The target is a DUF985 domain-containing protein from Actinomycetes.

Target sequence: MKPPVPATAQRLSLSPHPEGGWYRRIYTAATSVELPDRGARPTATLIHYLLRPGERSAWHTVRSDELWLWQGGGPLRLITAEPGEGPDPTRTTTTVLGSSSDSAEGQSLHALVPARAWQSAEPASDQEVLLTCLVTPGFDFADLTFASEDAAGHAASLAADL

Starting minibinder sequence: NLAQQSTDARNEVYEKTAEVSLELGNDYGRYLGRKAHRHMNKLKEKGISDEDVQELIDMIDEILEEEDPEEYIEMLEELLELMEEFVEEYQ

Predicted starting complex, target first:
């Protein structure tokens, strides 16, 4: 039995993302650049990205810079770590994305994750979170790396409960 | 070319696996897909031979034709077993 598609995912025509959550490519730049070691890439790509409570963006890196742009819903906890063989759990940085109009909450409207930095994300409340994610130079799955099997093994146990 | 074929095949399996996981109502398929993605990256770093890459591509092409979600997952598990054997071989 399929889980229900969230109303927001229906409205925005989102599909399940391999890293977790729901997405759709909404922009691919018509201009491309040739990159050493990677070949041609669009100069930028953009997706809608949705996370519901209990969903997360699995630990991953991208070989390009990624901007997380908060669009609505609840706050998002974005967790980053320095480049390396895997995310060092003792050396992470947490950024909370959300509405910055409330000065008491200390939330940012955006965050930059530099190329090759480890990143993971989850809703920081019981509300779903809608983001736009911009990758420049543009995203290709060949640029994506997921964390080691230790993190993947734990995720498999959690995924069985979904 | 073979490098491009490998990238294209991986991208297709990666996306279809997310759809299959939705059909099955759990994320086990996504876990397997992410693991396969990591193994392929590691094998490319270790200089996997064209012959072994072709074997993986042939298996992926067969998997992509499978329409039954449960059978798809079983075939993906078999792909992972082959990838793990190659990871051991190329260490």
């Amino acid at each position: 039995m399929k889980p229900p598609v969230p109303a927001t995912a229906q409205r925005l025509s989102l599909s399940p993302h391999p890293e977790g959550g729901w997405y759709r490519r909404i922009y691919t730049a018509a201009t491309s650049v040739e990159l050493p070691d990677r070949g041609a890439r669009p100069t930028a790509t953009l997706i809608h990205y949705l996370l519901r409570p209990g969903e997360r963006s699995a630990w991953h890196t991208v070989r390009s810079d990624e901007l997380w742009l908060w669009q609505g819903g609840g706050p998002l906890r974005l967790i980053t770590a320095e480049p390396g063989e895997g995310p060092d759990p003792t050396r992470t940085t947490t950024t909370v994305l959300g509405s910055s109009s409330d000065s008491a909450e200390g939330q940012s409207l955006h965050a930059l994750v530099p190329a090759r930095a480890w990143q993971s994300a989850e809703p920081a409340s019981d509300q779903e979170v809608l983001l736009t994610c911009l990758v420049t130079p543009g995203f290709d799955f060949a640029d994506l790396t997921f964390a080691s099997e230790d993190a993947a093994g734990h995720a498999a146990s959690l995924a069985a409960d979904l | 070319n073979l490098a491009q074929q490998s990238t294209d095949a991986r991208n297709e399996v990666y996306e279809k696996t997310a759809e299959v996981s939705l059909e099955l109502g759990n994320d086990y398929g996504r876990y397997l897909g992410r693991k396969a993605h990591r193994h392929m990256n590691k094998l490319k770093e270790k200089g996997i031979s064209d012959e072994d890459v072709q074997e993986l591509i042939d298996m992926i092409d067969e998997i992509l034709e499978e329409e039954d979600p449960e059978e798809y997952i079983e075939m993906l598990e078999e792909l992972l077993e082959l990838m793990e054997e190659f990871v051991e071989e190329y260490q």

All structures and effects on binding described here are computer predictions, not measurements.

The first variant carries D27L, in the binder's second helix. The starting design cannot be placed reliably on the target, so Asp27 has no known partners. Computed binding goes down. The variant's position is just as uncertain, leaving no contacts to explain the loss.

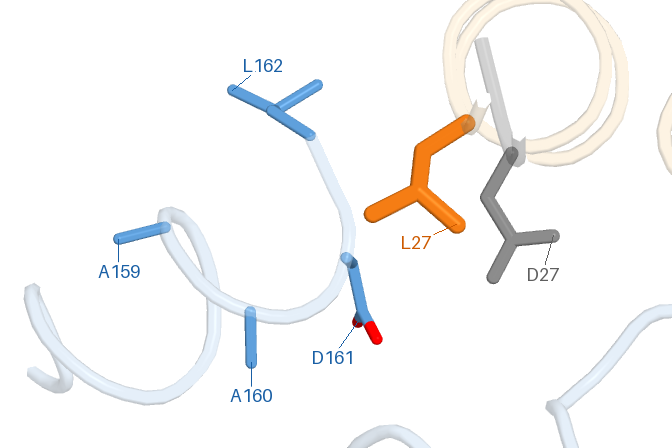
D27L near target residues Ala159 to Leu162, with the old side chain in gray, the new one in orange and the target's residues in blue. Each close-up shows one of several predicted models, with close polar atoms joined by dashes; the text counts only contacts that most of the models share.

Next, A18V and L22N alter two first-helix residues whose contacts are likewise unknown. The pair is predicted to be harmful. No clear binding mode emerges, and the effect of enlarging one side chain cannot be separated from that of making the other polar.

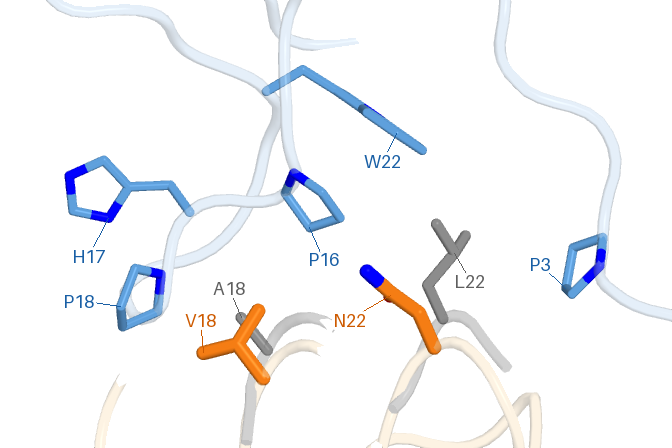
A18V and L22N with target Pro3, Pro16, His17, Pro18 and Trp22.

R38K exchanges one positive residue for another in the second helix. Computed binding falls, with the complex still unresolved. Charge alone may not be enough here, since lysine lacks arginine's broad hydrogen-bonding group.

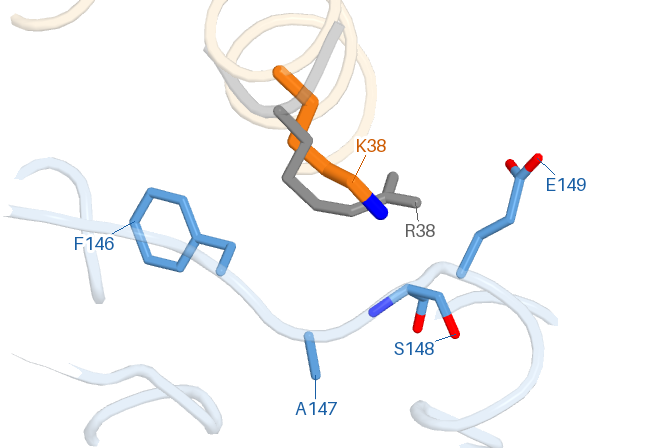
R38K beside target Phe146 to Glu149.

One turn earlier, R34Y puts an aromatic ring in place of another arginine. The substitution is predicted to be harmful, and there is no dependable structure to say why.

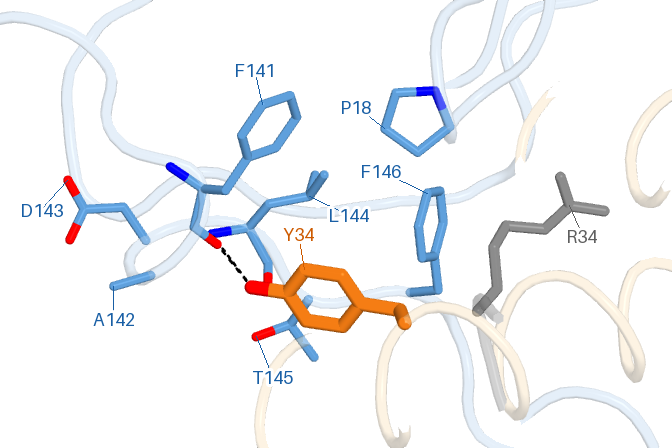
R34Y with target Pro18 and Phe141 to Phe146.

E15S shortens a first-helix glutamate and removes its charge. Computed binding is essentially unchanged, and the binder's placement stays uncertain.

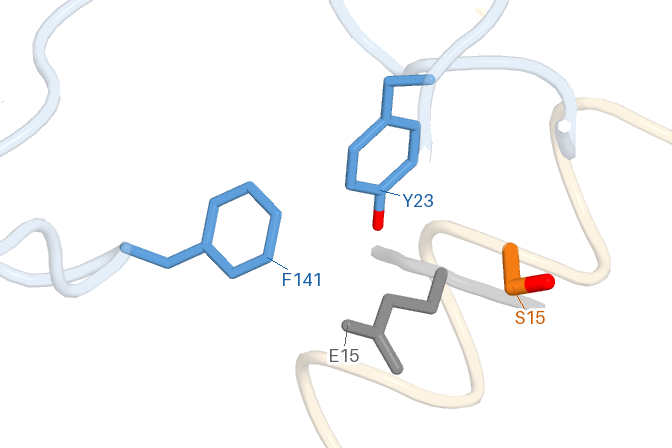
E15S near target Tyr23 and Phe141.

At the same position, E15F introduces a large hydrophobic ring. This is predicted to be harmless, again without a settled complex. The position seems tolerant in this background, and the starting design remains the incumbent, the best design so far.

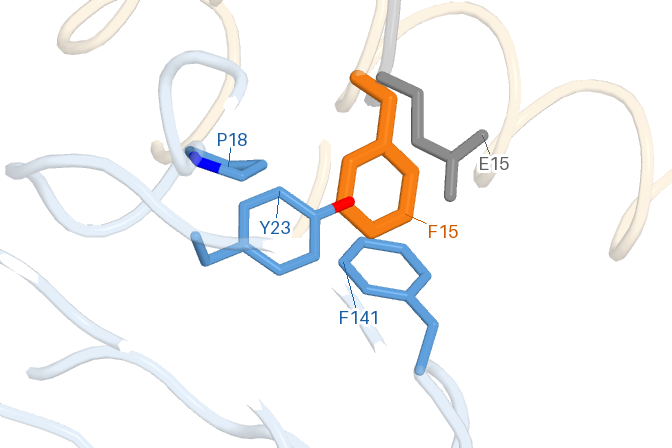
E15F with target Pro18, Tyr23 and Phe141.

Y31K replaces a second-helix tyrosine, whose partners are unknown, with lysine. Computed binding goes up, and this variant becomes the incumbent. The binder now takes a well-defined position, with its Lys31 just grazing target Glu149. Opposite charges could help, but with so faint a contact, removing the tyrosine may matter more.

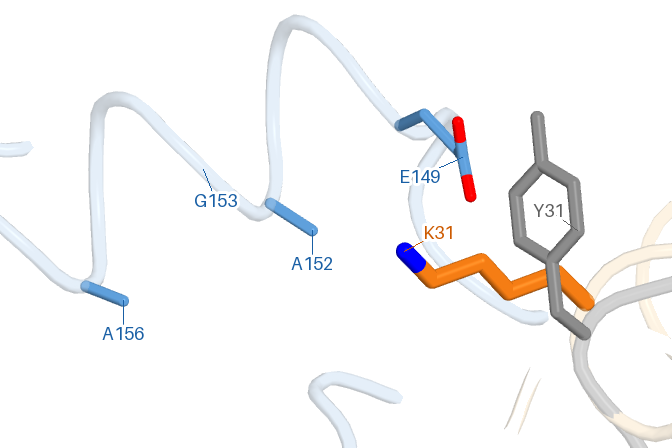
Y31K with target Glu149, Ala152, Gly153 and Ala156.

R10N and H37R are made together on the new incumbent. Binder Arg10 only brushes target Phe141 and Ala142. Binder His37 lies against target Phe141, Leu144 and Phe146 and hydrogen-bonds to the backbone of the first two. Computed binding drops sharply, and the defined placement is lost. The more deeply engaged histidine is the likelier cause, though this variant does not isolate it.

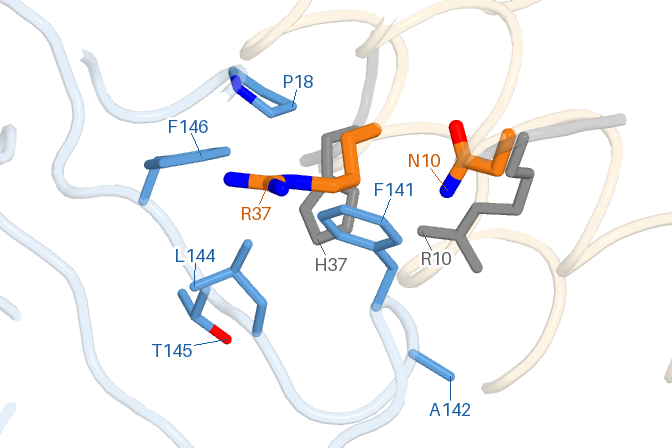
R10N and H37R laid onto the incumbent's pose, with target Pro18, Phe141, Ala142 and Leu144 to Phe146.

K31L trades the lysine grazing target Glu149 for an uncharged leucine. Computed binding holds level, so Lys31 stays. Binder Leu31 makes no lasting target contact, while binder Tyr14 comes to rest on target Phe146. Since leucine does about as well as lysine, the earlier gain probably owes more to losing tyrosine than to adding charge.

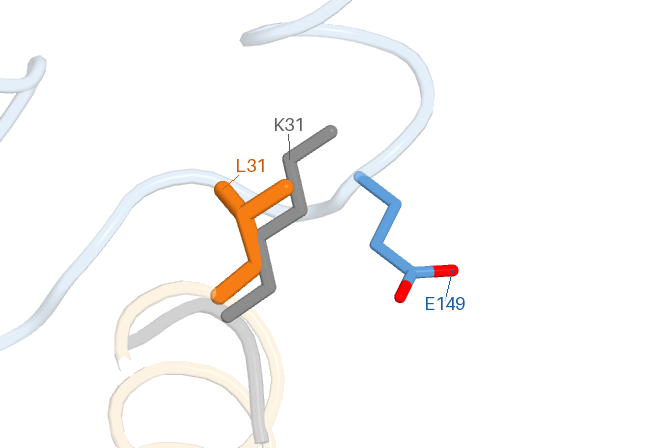
K31L beside target Glu149.

H37Y changes only the histidine that sits among target Phe141, Leu144 and Phe146. It is predicted to be harmful, and the binder can no longer be placed with confidence. Tyrosine, like arginine, is longer than histidine, and may be unable to fit this surface while reaching the same backbone groups.

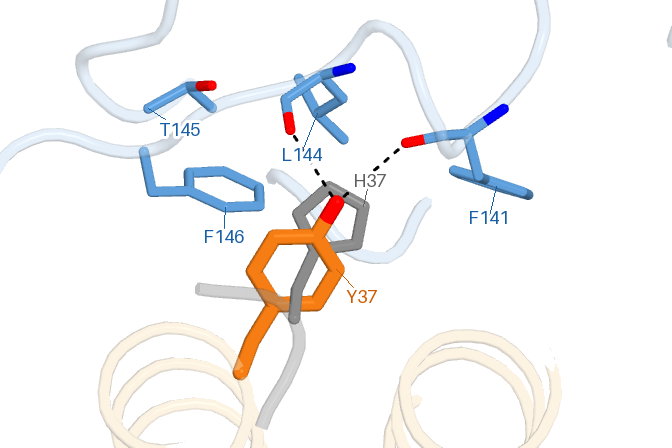
H37Y with target Phe141, Leu144, Thr145 and Phe146.

E15P removes a glutamate that, in the incumbent, hydrogen-bonds to target Tyr23. Computed binding rises, and the substitution is carried forward. Binder Pro15 leans on target Phe141. Elsewhere, binder Asn11 gains hydrogen bonds to target Asp140 and the Phe141 backbone, and binder Ala18 meets target Pro18. Proline usually strains a helix, but here it may reseat the first helix in a useful way.

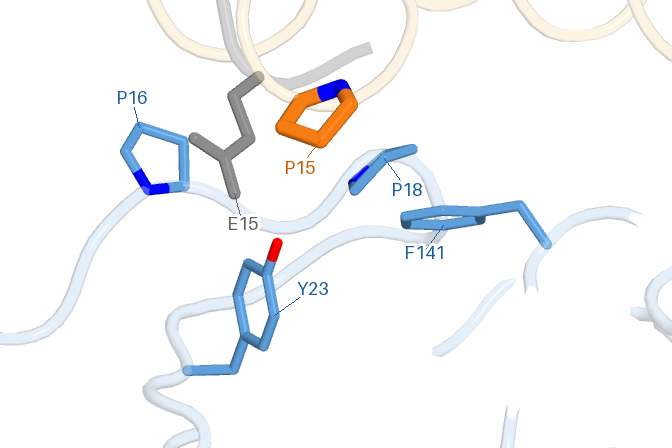
E15P with target Pro16, Pro18, Tyr23 and Phe141.

The next variant pairs P15E with L22Y. Beforehand, binder Pro15 touches target Phe141, and binder Leu22 sits against target Pro3, Pro16 and Trp22. The combination is predicted to be helpful and becomes the incumbent. Binder Tyr22 keeps the leucine's partners and adds hydrogen bonds to the backbone of target Pro3 and Pro4. Binder Glu15 regains its bond to target Tyr23 and also touches target Phe141, while binder Asn11 loses its new bonds. Tyrosine is the plausible source of the gain, as P15E undoes a favorable change, but it is not tested alone.

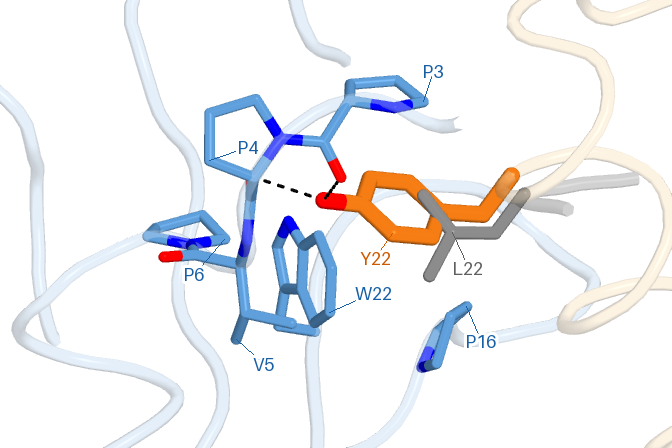
L22Y with target Pro3 to Pro6, Pro16 and Trp22.

N41M replaces a second-helix asparagine that hydrogen-bonds to the backbone of target Leu144. The change is predicted to be harmless, but is not kept. The methionine rests on target Ala142 instead, so nonpolar contact may roughly make up for the lost bond.

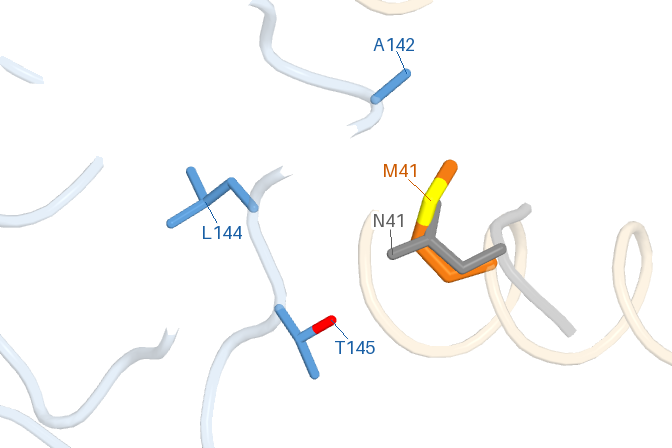
N41M with target Ala142, Leu144 and Thr145.

N1G and N41Q alter the binder's first residue, which has no persistent target contact, and that same asparagine. Computed binding stays about where it was, and the incumbent stands. Binder Gly1 also finds no stable partner, while binder Gln41 preserves the bond to target Leu144 and adds one to target Thr145. An extra hydrogen bond need not pay, perhaps because it replaces bonds to water.

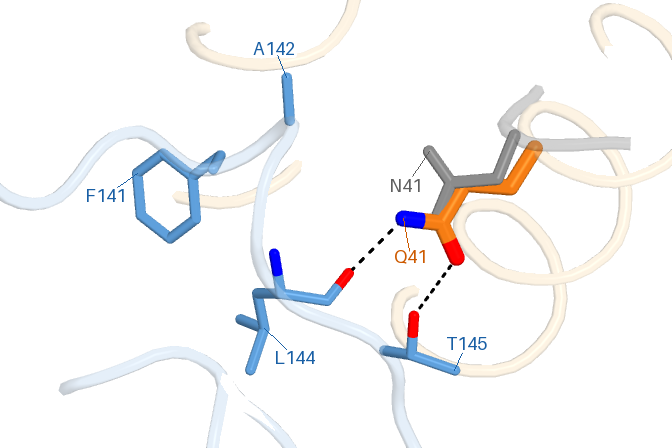
N41Q with target Phe141, Ala142, Leu144 and Thr145.

A18M lengthens an alanine that lies against target Pro16, His17 and Pro18. Computed binding goes down steeply, and no reliable complex remains. The first helix probably approaches the target too closely here to admit methionine. The earlier loss with A18V fits this reading, although L22N accompanied it.

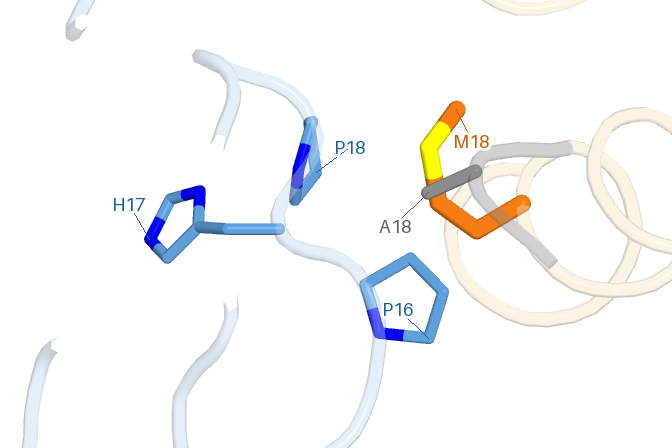
A18M against target Pro16, His17 and Pro18.

E19V changes the neighboring glutamate, which touches target Pro16. It is predicted to be helpful and joins the incumbent. Valine keeps that contact, and a nonpolar side chain likely suits the proline ring better than a charged one. The effects also spread: binder His37 gains packing with target Pro18 and Leu144, and binder Asn41 with target Ala142. Meanwhile, binder Glu15 loses its bond to target Tyr23, and binder Arg30 lets go of target His17 and Pro18. Part of the gain may therefore come from a shift of the whole interface.

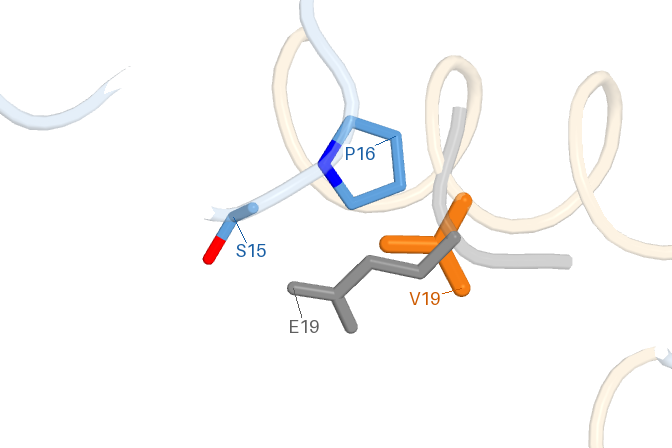
E19V beside target Ser15 and Pro16.

K44I replaces a second-helix lysine that forms a salt bridge with target Asp140. Computed binding goes up, and the substitution is kept. The isoleucine only skims target Ala142, so the contacts do not explain the gain. Exposed salt bridges often contribute little, which may be why this one is dispensable.

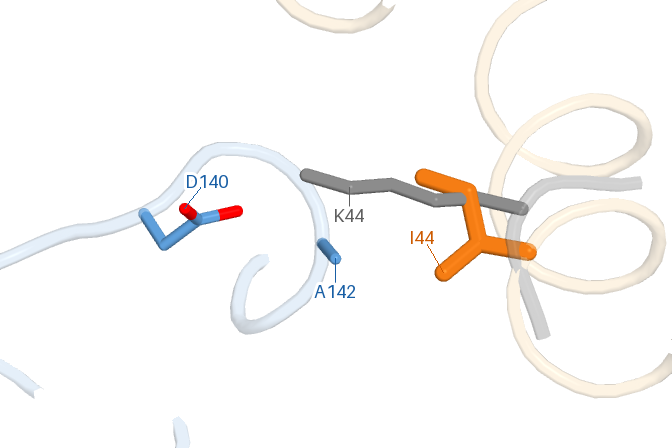
K44I with target Asp140 and Ala142.

This variant is the best overall, with computed binding far above that of the start. It carries E19V, L22Y, Y31K and K44I, with position 15 back at glutamate.

Final sequence: NLAQQSTDARNEVYEKTAVVSYELGNDYGRKLGRKAHRHMNKLIEKGISDEDVQELIDMIDEILEEEDPEEYIEMLEELLELMEEFVEEYQ

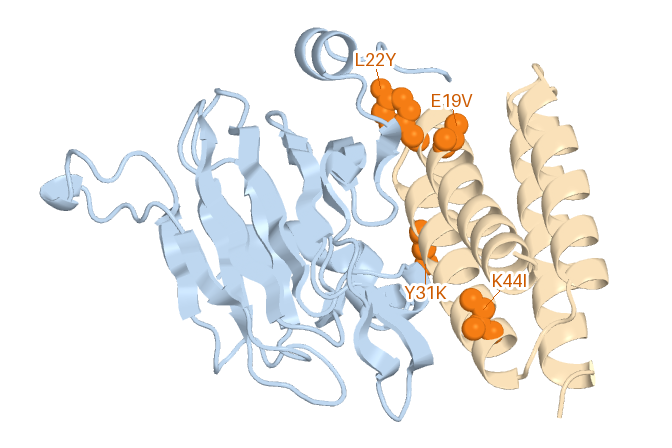
The final complex, with the target in pale blue, the binder in pale orange and the side chains that differ from the start as orange spheres.

The predictions favor a binder whose first two helices cover the target's proline-rich N-terminal region and its stretch from Phe141 to Glu149, combining nonpolar packing with hydrogen bonds to the target's backbone. On the first helix, they favor a small alanine at 18 against target Pro16 to Pro18, and a nonpolar valine at 19 on target Pro16. Tyrosine at 22 appears to suit target Pro3, Pro16 and Trp22, with its hydroxyl able to reach nearby backbone. Binder positions 11, 14 and 15 gather around target Phe141, and 15 accepts varied side chains.

On the second helix, the predictions favor histidine at 37, which both packs among target Pro18, Phe141, Leu144 and Phe146 and bonds to the backbone there. They also favor keeping the arginines at 34 and 38, which in the final model meet target Phe146 and the Ala147 backbone, respectively. Binder position 41 tolerates polar or nonpolar residues, and isoleucine is preferred to lysine at 44. Binder Lys31 ends in a salt bridge with target Glu149, though leucine does about as well in an earlier background. The changes to avoid, by these predictions, are added bulk at 18, a longer side chain at 37, tyrosine at 31 or 34, lysine at 38 and leucine at 27.